Side-chain swaps in a minibinder against a Tdi1 domain protein

The target was a Tdi1 domain-containing protein from Burkholderiales, annotated as an immunity protein of the type VI secretion system. The sequence used may represent one domain of it.

Target sequence: MTYVLFHEPQPIERLGCWQRKLPPFTHVAGYSGLGHFFLHNAQTSEFAVCHPFRQAYKSYGVFESVAAFESTVLQDAGFAMYVLRPSHQAAIAERLGALGQDEVYIPRPYPFLGGTEAPESYEKGDFWVFAEIVGMCHGFA

Starting minibinder, 66 residues: MEERREETREELKRLIEQLRQRRNAGQLTSSRARAFSRFFRPEDADIMTDENVEKVLAAAKKVKSQ

Predicted complex (target, then binder):
């Protein structure tokens, strides 16, 4: 499984220092195994994907539900190939094993700090703690 | 100018090493401090840009003070 969708979307405040950097999104719908944030605006039903190493997000527009966002965006072949990167995640998992609850694969060092993202250069860690540390390294907190 | 940059980079290295030693001694109580100490090594400062050294140093100081 290359991504996780929460049973219930989590409030954006749970991303700590990121929350003021990601308007208009109010919730985190899930995350990828590589640490992308899936963002949701509960009022408009807009969805986006944040690339935390680049401090950037891309809006994918408005969907009727998380399920519609999943089927249209997360399960799109192009999105899978370029964002979720299932072969890349599989190569990482061969060394580290599958992700447990709230876990993501984290490149060491981070790409914006000079890391290469080679499959052997990953560790497992908690998604929420990962998001906080990356945000601090961008200077948000 | 060149001396200031080297001093900042050396300060980051020392702080990362301090956090690693505290982690090894079981003295880091927050998840942030433990994660930071696990994902940074002193030698990483040598491959960072000067801007990134400044940002990571600021993060390290916040993690240490909490």
């Amino acid at each position: 499984m290359t991504y996780v969708l929460f049973h219930e979307p989590q409030p954006i405040e749970r991303l700590g220092c990121w929350q003021r950097k990601l308007p208009p999104f109010t919730h985190v719908a899930g995350y990828s195994g590589l640490g992308h944030f899936f963002l949701h605006n509960a009022q408009t039903s807009e969805f986006a994907v944040c690339h935390p190493f680049r401090q950037a997000y891309k809006s994918y527009g408005v969907f009727e539900s998380v399920a519609a966002f999943e089927s249209t965006v997360l399960q799109d072949a192009g999105f899978a190939m370029y964002v979720l990167r299932p072969s890349h995640q599989a190569a990482i998992a061969e060394r580290l094993g599958a992700l447990g609850q709230d876990e993501v694969y984290i490149p060491r060092p981070y790409p914006f700090l000079g890391g290469t993202e080679a499959p052997e250069s990953y560790e497992k860690g908690d998604f929420w703690v990962f998001a906080e540390i990356v945000g601090m390294c961008h200077g948000f907190a | 100018m060149e001396e200031r940059r080297e001093e900042t980079r050396e300060e980051l290295k020392r702080l990362i090493e301090q956090l690693r030693q505290r982690r090894n001694a079981g003295q880091l109580t927050s998840s942030r401090a433990r994660a930071f100490s696990r994902f940074f090594r002193p030698e990483d400062a040598d491959i960072m840009t000067d801007e990134n050294v400044e940002k990571v140093l600021a993060a390290a100081k916040k993690v240490k003070s909490q």

The target's site combined a helical stretch from V129 to H138, the strand residues I106, E123 and K124, and loop residues including R108, Y110, L113 and A141. The binder met it with its second, third and fourth helices and nearby loops. Below, residues numbered above 100 belong to the target, and all others to the binder. Every structure and every effect on binding was computed by a structure prediction model, not measured.

1. The K55E+A59F mutant was compared with the starting design, and its predicted binding was judged far worse. In helix 4, K55 had rested against H138 and A59 against M136. The mutant could not be placed reliably on the target. Either the charge reversal or the much larger side chain at 59 might have been responsible.

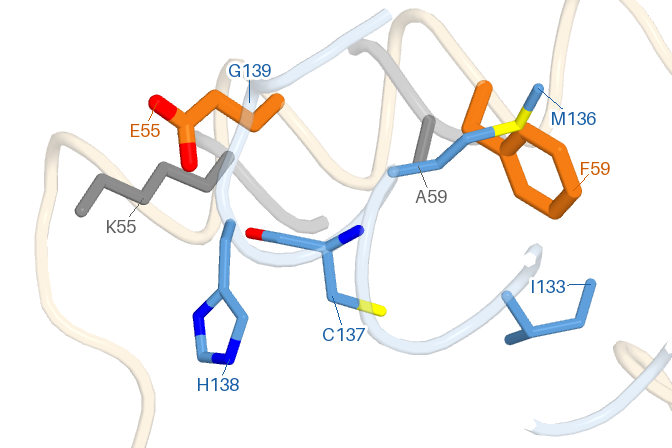
The K55E+A59F swaps near target M136, C137 and H138, with old side chains gray, new ones orange and target residues blue. The close-ups each come from a single predicted structure, whose polar contacts are dashed; only those that persist from model to model count as bonds in the text.

2. The A35E+F40Y swaps greatly reduced predicted affinity. A35, in helix 2, had only grazed V129 and I133, while the loop residue F40 lay against Y110, L113 and C137. No dependable complex emerged. Both swaps brought polar groups toward largely nonpolar surface, a plausible cost that could not be assigned to either alone.

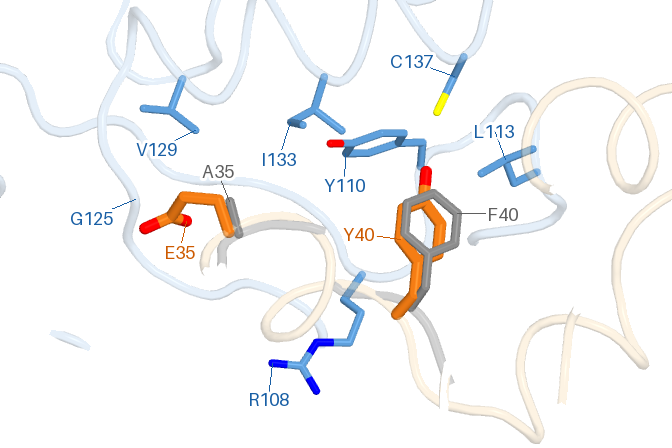
The A35E+F40Y swaps near target Y110, L113, V129, I133 and C137.

3. The computed outcome of D44E+I47V was a strongly destabilized complex. In helix 3, D44 had formed a salt bridge with R108, and I47 had covered G114. Although the swaps preserved chemical character, lengthening one side chain and shortening the other left the binder's position uncertain. Fit may have mattered as much as chemistry here.

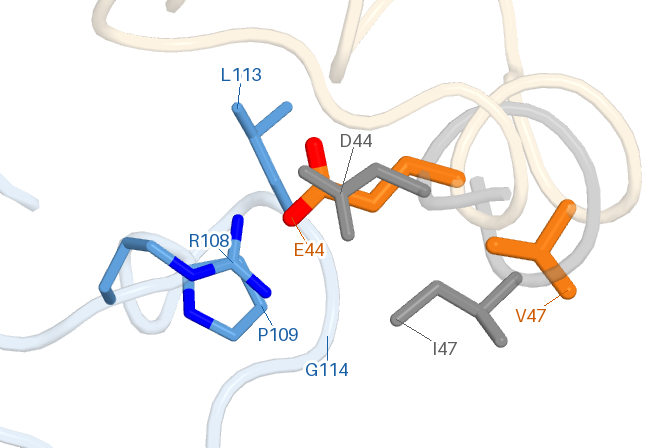
The D44E+I47V mutant laid onto the earlier design's pose, near target R108, P109 and G114.

4. For F39Y, the short version was likely better binding. F39, in helix 2, had touched I106, R108 and E123 and made a backbone hydrogen bond to R108. Y39 instead lay against I106 and I133, and R38 took over the backbone bond. D44 traded its salt bridge for contact with P109, and R32 lost touch with I133. The gain may have come from this wider resettling rather than the hydroxyl itself. The mutant became the best design so far.

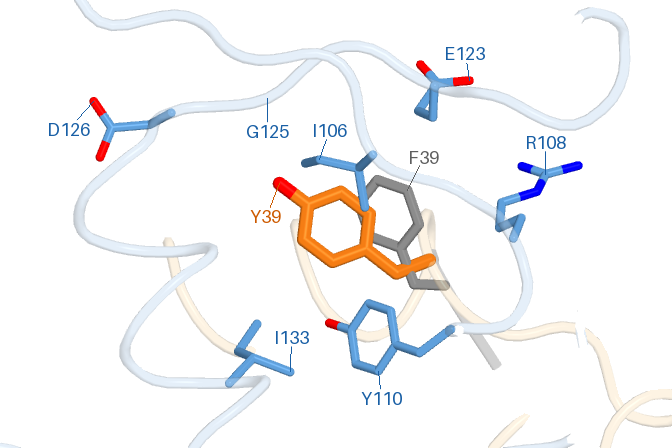
The F39Y swap near target I106, R108, E123 and I133.

5. The model suggested that N52F+K62V left affinity far lower than before. In helix 4, N52 had hydrogen bonded to the backbone of F112 and touched L113, while K62 lay along M136. The mutant had no trustworthy placement. Phenylalanine cannot make that hydrogen bond and valine has little reach, so either swap could have hurt.

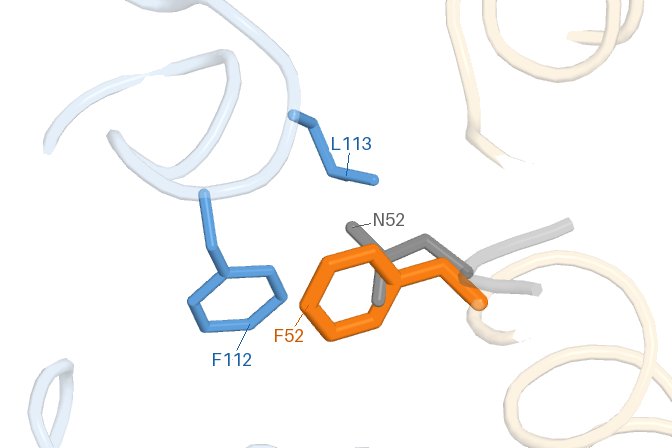
The N52F swap near target F112 and L113.

6. Against the best design so far, the D44V mutant was predicted to bind far worse. D44 had been touching P109, and with valine the model found no reliable arrangement. A nonpolar side chain might seem suited to proline, but this one removed a negative charge near R108 and added a branch that helices tolerate poorly.

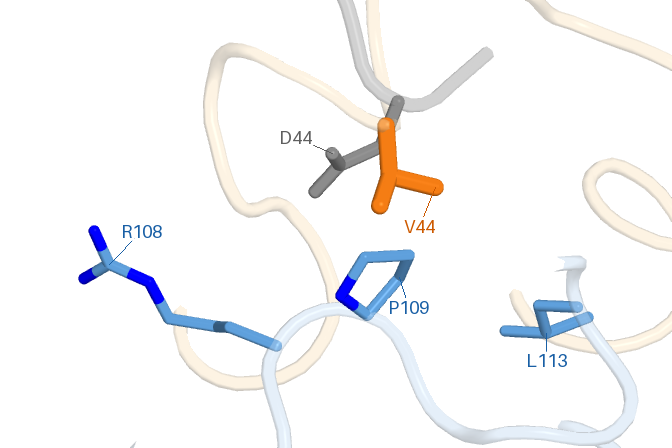
The D44V mutant laid onto the earlier design's pose, near target R108, P109 and L113.

7. The D44Y swap sharply reduced predicted affinity. With an aromatic ring replacing the aspartate beside P109, the docking again became uncertain. As neither a compact nonpolar residue nor a large ring had served, the position seemed to need aspartate's small size together with its charge.

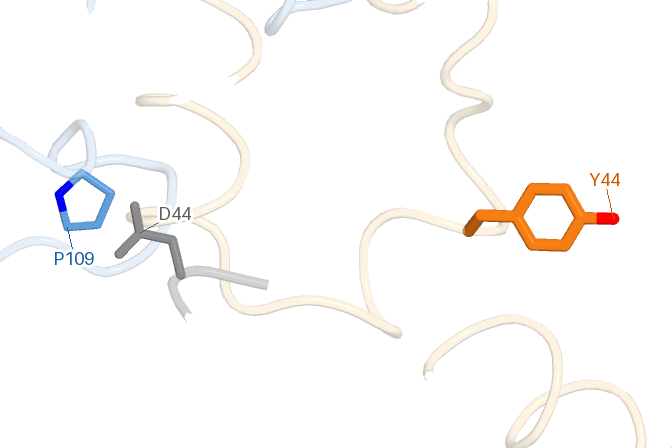
The D44Y mutant laid onto the earlier design's pose, near target P109.

8. The modelled outcome of K55E was a much less stable complex. Where K55 had leaned on H138, glutamate only brushed M136 through G139. F36 and Y39 also lost contact with I133, and V56 with C137. A negative charge here apparently loosened the hold on the target's helix. This could account for mutant 1, leaving the effect of A59F unknown.

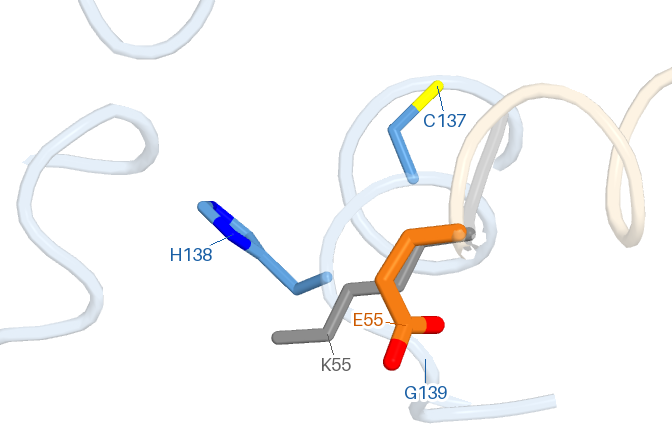
The K55E swap near target C137, H138 and G139.

9. For V56W, the likely result was far worse binding. V56, in helix 4, had fitted against L113 and C137, which F40 also touched. With tryptophan, no convincing complex was found, probably because this shared space could not hold so large a ring.

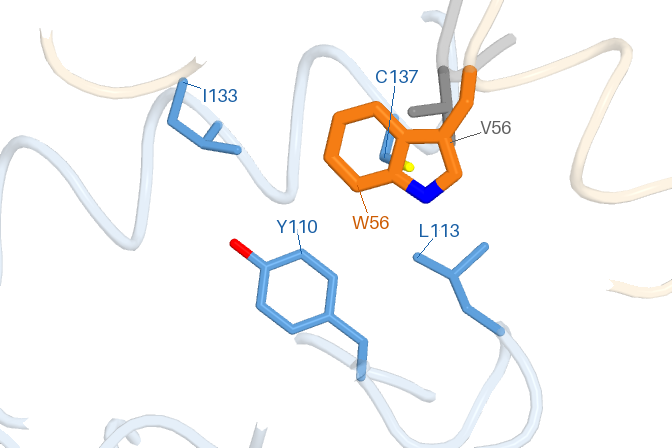
The V56W swap near target Y110, L113, I133 and C137.

10. The model suggested that D44I+M48L left affinity much lower. D44 had contacted P109, and the loop residue M48 had lain against L113. The mutant's placement was unreliable. Given the earlier results at 44, losing aspartate was a sufficient explanation, and little could be learned about leucine at 48.

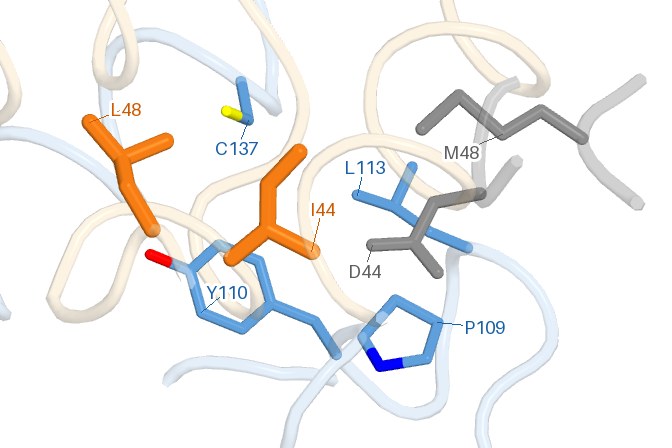
The D44I+M48L mutant laid onto the earlier design's pose, near target P109, Y110 and L113.

11. The K55S+V63L mutant was judged about equivalent to the best design so far in predicted binding. Serine gave up the contact with H138 and only skimmed M136, C137 and G139. Leucine, further along helix 4, touched M136 as valine had. Unless the swaps offset each other, lysine was dispensable at 55, which pointed to glutamate's charge as the earlier problem. Neither swap was kept.

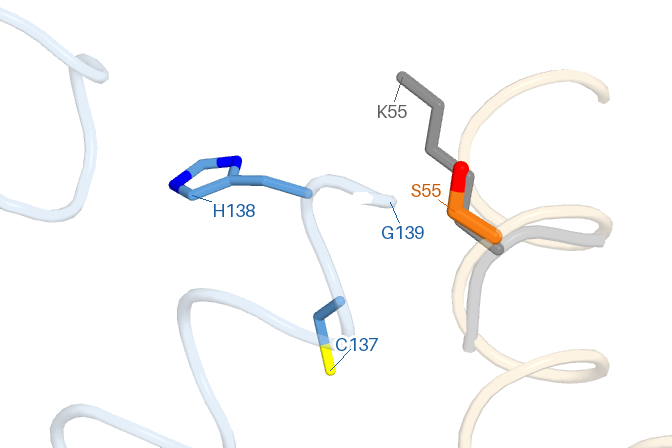
The K55S swap near target C137, H138 and G139.

12. The R32S swap greatly lowered predicted affinity. R32, in helix 2, had lain against E132 and formed a salt bridge with it, whereas serine offered only a hydrogen bond. A35 gained contact with I133, and Y39 hydrogen bonded to P107 and R108. However, R38 lost its backbone bond to R108, F40 left Y110, and D44 left P109. The short side chain seemed to let the binder shift unfavorably.

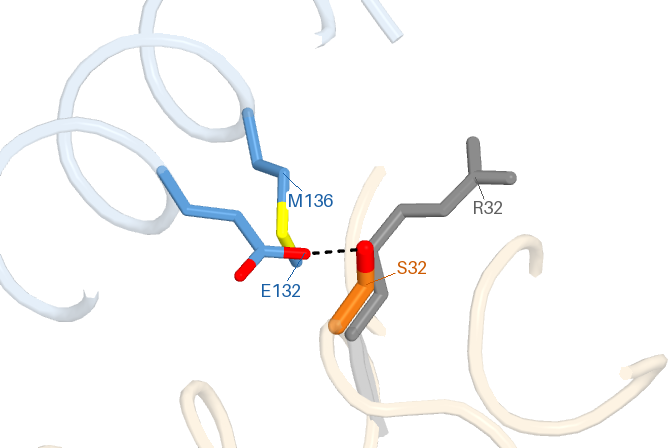
The R32S swap, with the old binder laid onto the new pose, near target E132 and M136.

13. The computed outcome of R32G+K62N was a severely destabilized complex. The swaps removed the side chain paired with E132 and shortened the one lying along M136, and the binder had no well-defined position. Glycine also weakens helices. The result agreed with R32S, although K62N may have contributed.

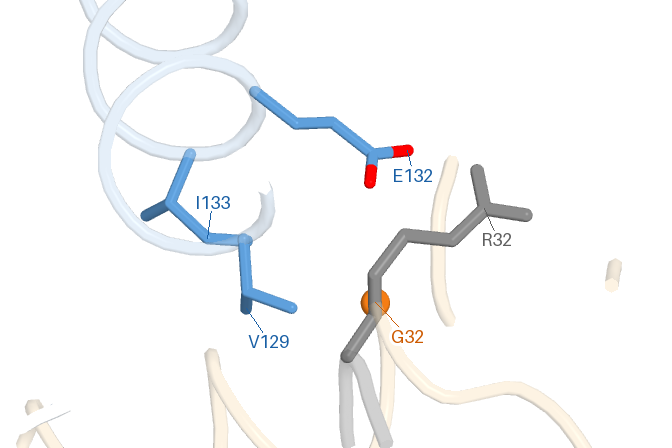
The R32G swap near target V129, E132 and I133.

14. For R38H, the prediction was much worse binding. R38, in helix 2, had hydrogen bonded to the backbone of K124 and, through its own backbone, to R108. Histidine merely grazed E123. Y39 picked up the bond to R108 and D44 regained its salt bridge, but contacts with I133, P109 and G114 disappeared. Histidine, shorter and mostly uncharged, probably could not replace arginine's reach toward this strand.

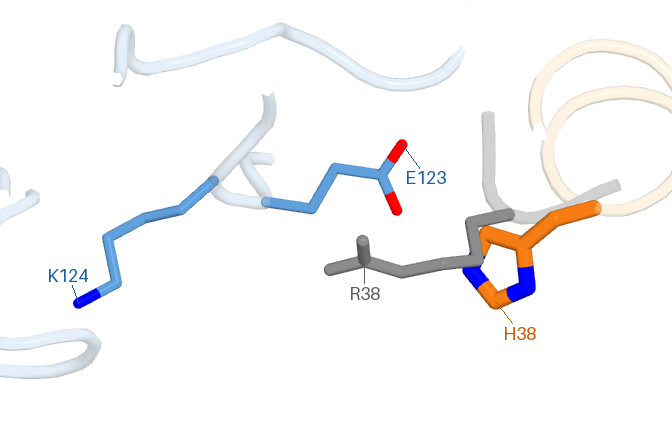
The R38H swap near target E123 and K124.

15. The model suggested that Y39I+K55N left affinity higher than before. Y39 had touched I106 and I133, whereas isoleucine met I106, Y110 and E123 and made a backbone hydrogen bond to R108. K55 had leaned on H138, whereas asparagine nestled against C137, H138 and G139 and hydrogen bonded to the H138 backbone. V63 lost contact with M136. Both new residues appeared to fit well, but neither could be credited alone. This mutant became the best design so far.

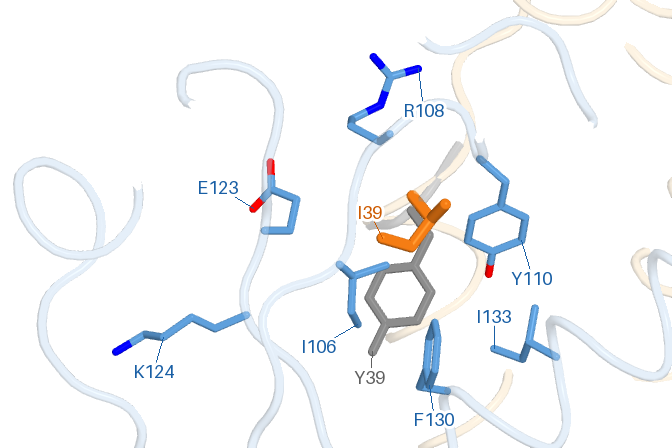
The Y39I swap near target I106, R108, Y110 and E123.

16. The R32L mutant was compared with this new design, and its predicted binding was about the same. Leucine gave up the salt bridge but stayed against E132 and also reached I133, while F40 lost contact with Y110. Set beside serine and glycine, this suggested that enough bulk to cover the target's helix could substitute for the charge pair. R32 was retained.

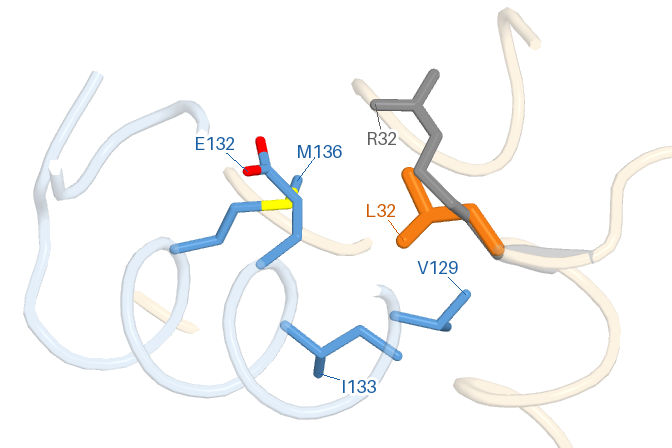
The R32L swap near target V129, E132, I133 and M136.

17. The M48F+K62Q swaps reduced predicted affinity. Phenylalanine still touched L113, and glutamine still touched M136. However, the hydrogen bond from K62 to the A141 backbone was gone, as was that from N55 to H138. These losses offered a plausible cause, though the ring at 48 could also have disturbed the fit.

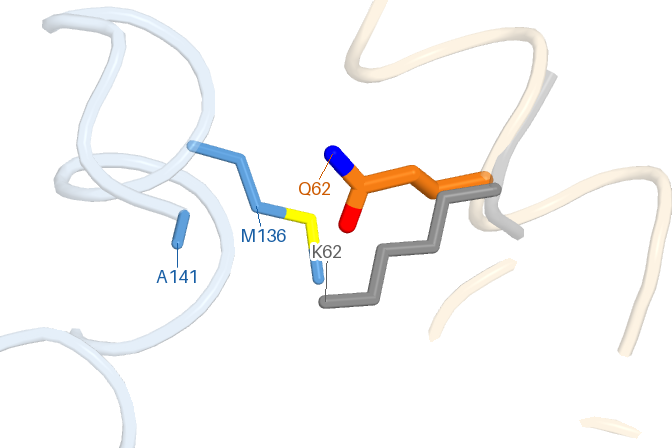
The K62Q swap near target M136 and A141.

18. The modelled outcome of F40M was a less stable complex. Methionine kept the contacts with Y110 and L113 but lost the one with C137. A flexible chain probably filled this nonpolar patch less completely than the flat phenyl ring.

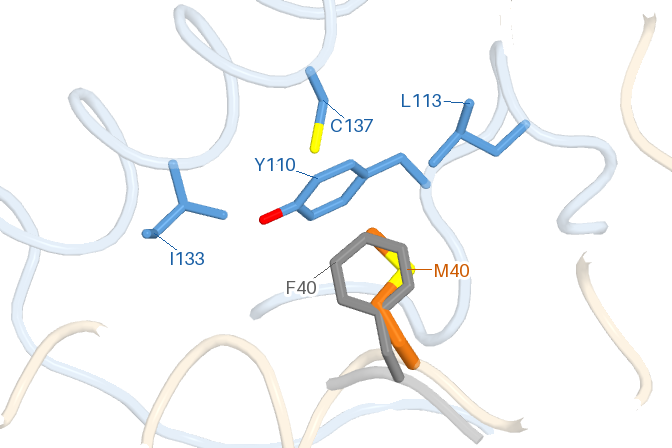
The F40M swap near target Y110, L113, I133 and C137.

19. For E6R, the short version was likely no change in binding. Neither residue at this helix 1 position made a lasting contact with the target, which presumably explained why a charge reversal mattered so little. The swap was not kept.

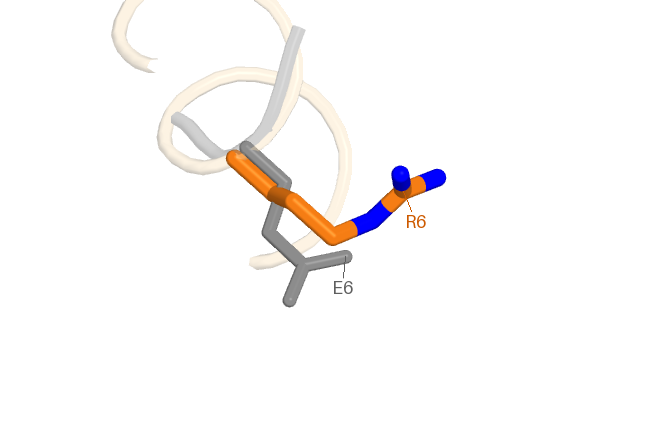
The E6R swap, with no target residue close enough to be drawn.

The best design overall was mutant 15, which differed from the start by F39I+K55N. Its predicted binding was far better than that of the starting design, and its interface was modelled with confidence.

Final sequence: MEERREETREELKRLIEQLRQRRNAGQLTSSRARAFSRIFRPEDADIMTDENVENVLAAAKKVKSQ

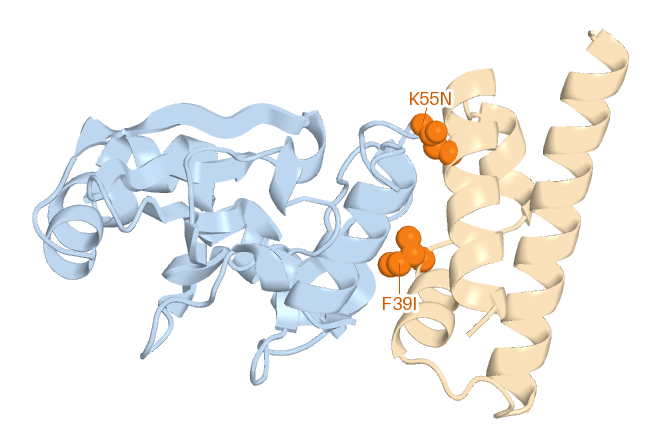
The final complex, with the target pale blue, the binder pale orange and side chains that differ from the start as orange spheres.

For this target, the predictions favored a closely fitted nonpolar center. Binder F40, M48 and V56 gathered around target L113, with F40 and V56 also meeting C137. Position 40 did better with phenylalanine than methionine, and 56 with valine than tryptophan. Isoleucine at 39 fitted against I106 and Y110. F36, I47 and A59 covered I133, G114 and M136, although none was tested alone.

Around that center, the predictions favored aspartate at 44 and arginine at 38, which paired with target R108 and E123 in the final design. Position 32 called for a substantial side chain over E132, either arginine or leucine. Neutral asparagine suited 55, where it bonded to the H138 backbone. N52 and K62 made further bonds to the target's backbone, though they were changed only alongside other swaps. The clearest things to avoid were glutamate at 55, a very small residue at 32, histidine at 38, great bulk at 56 and the loss of aspartate at 44.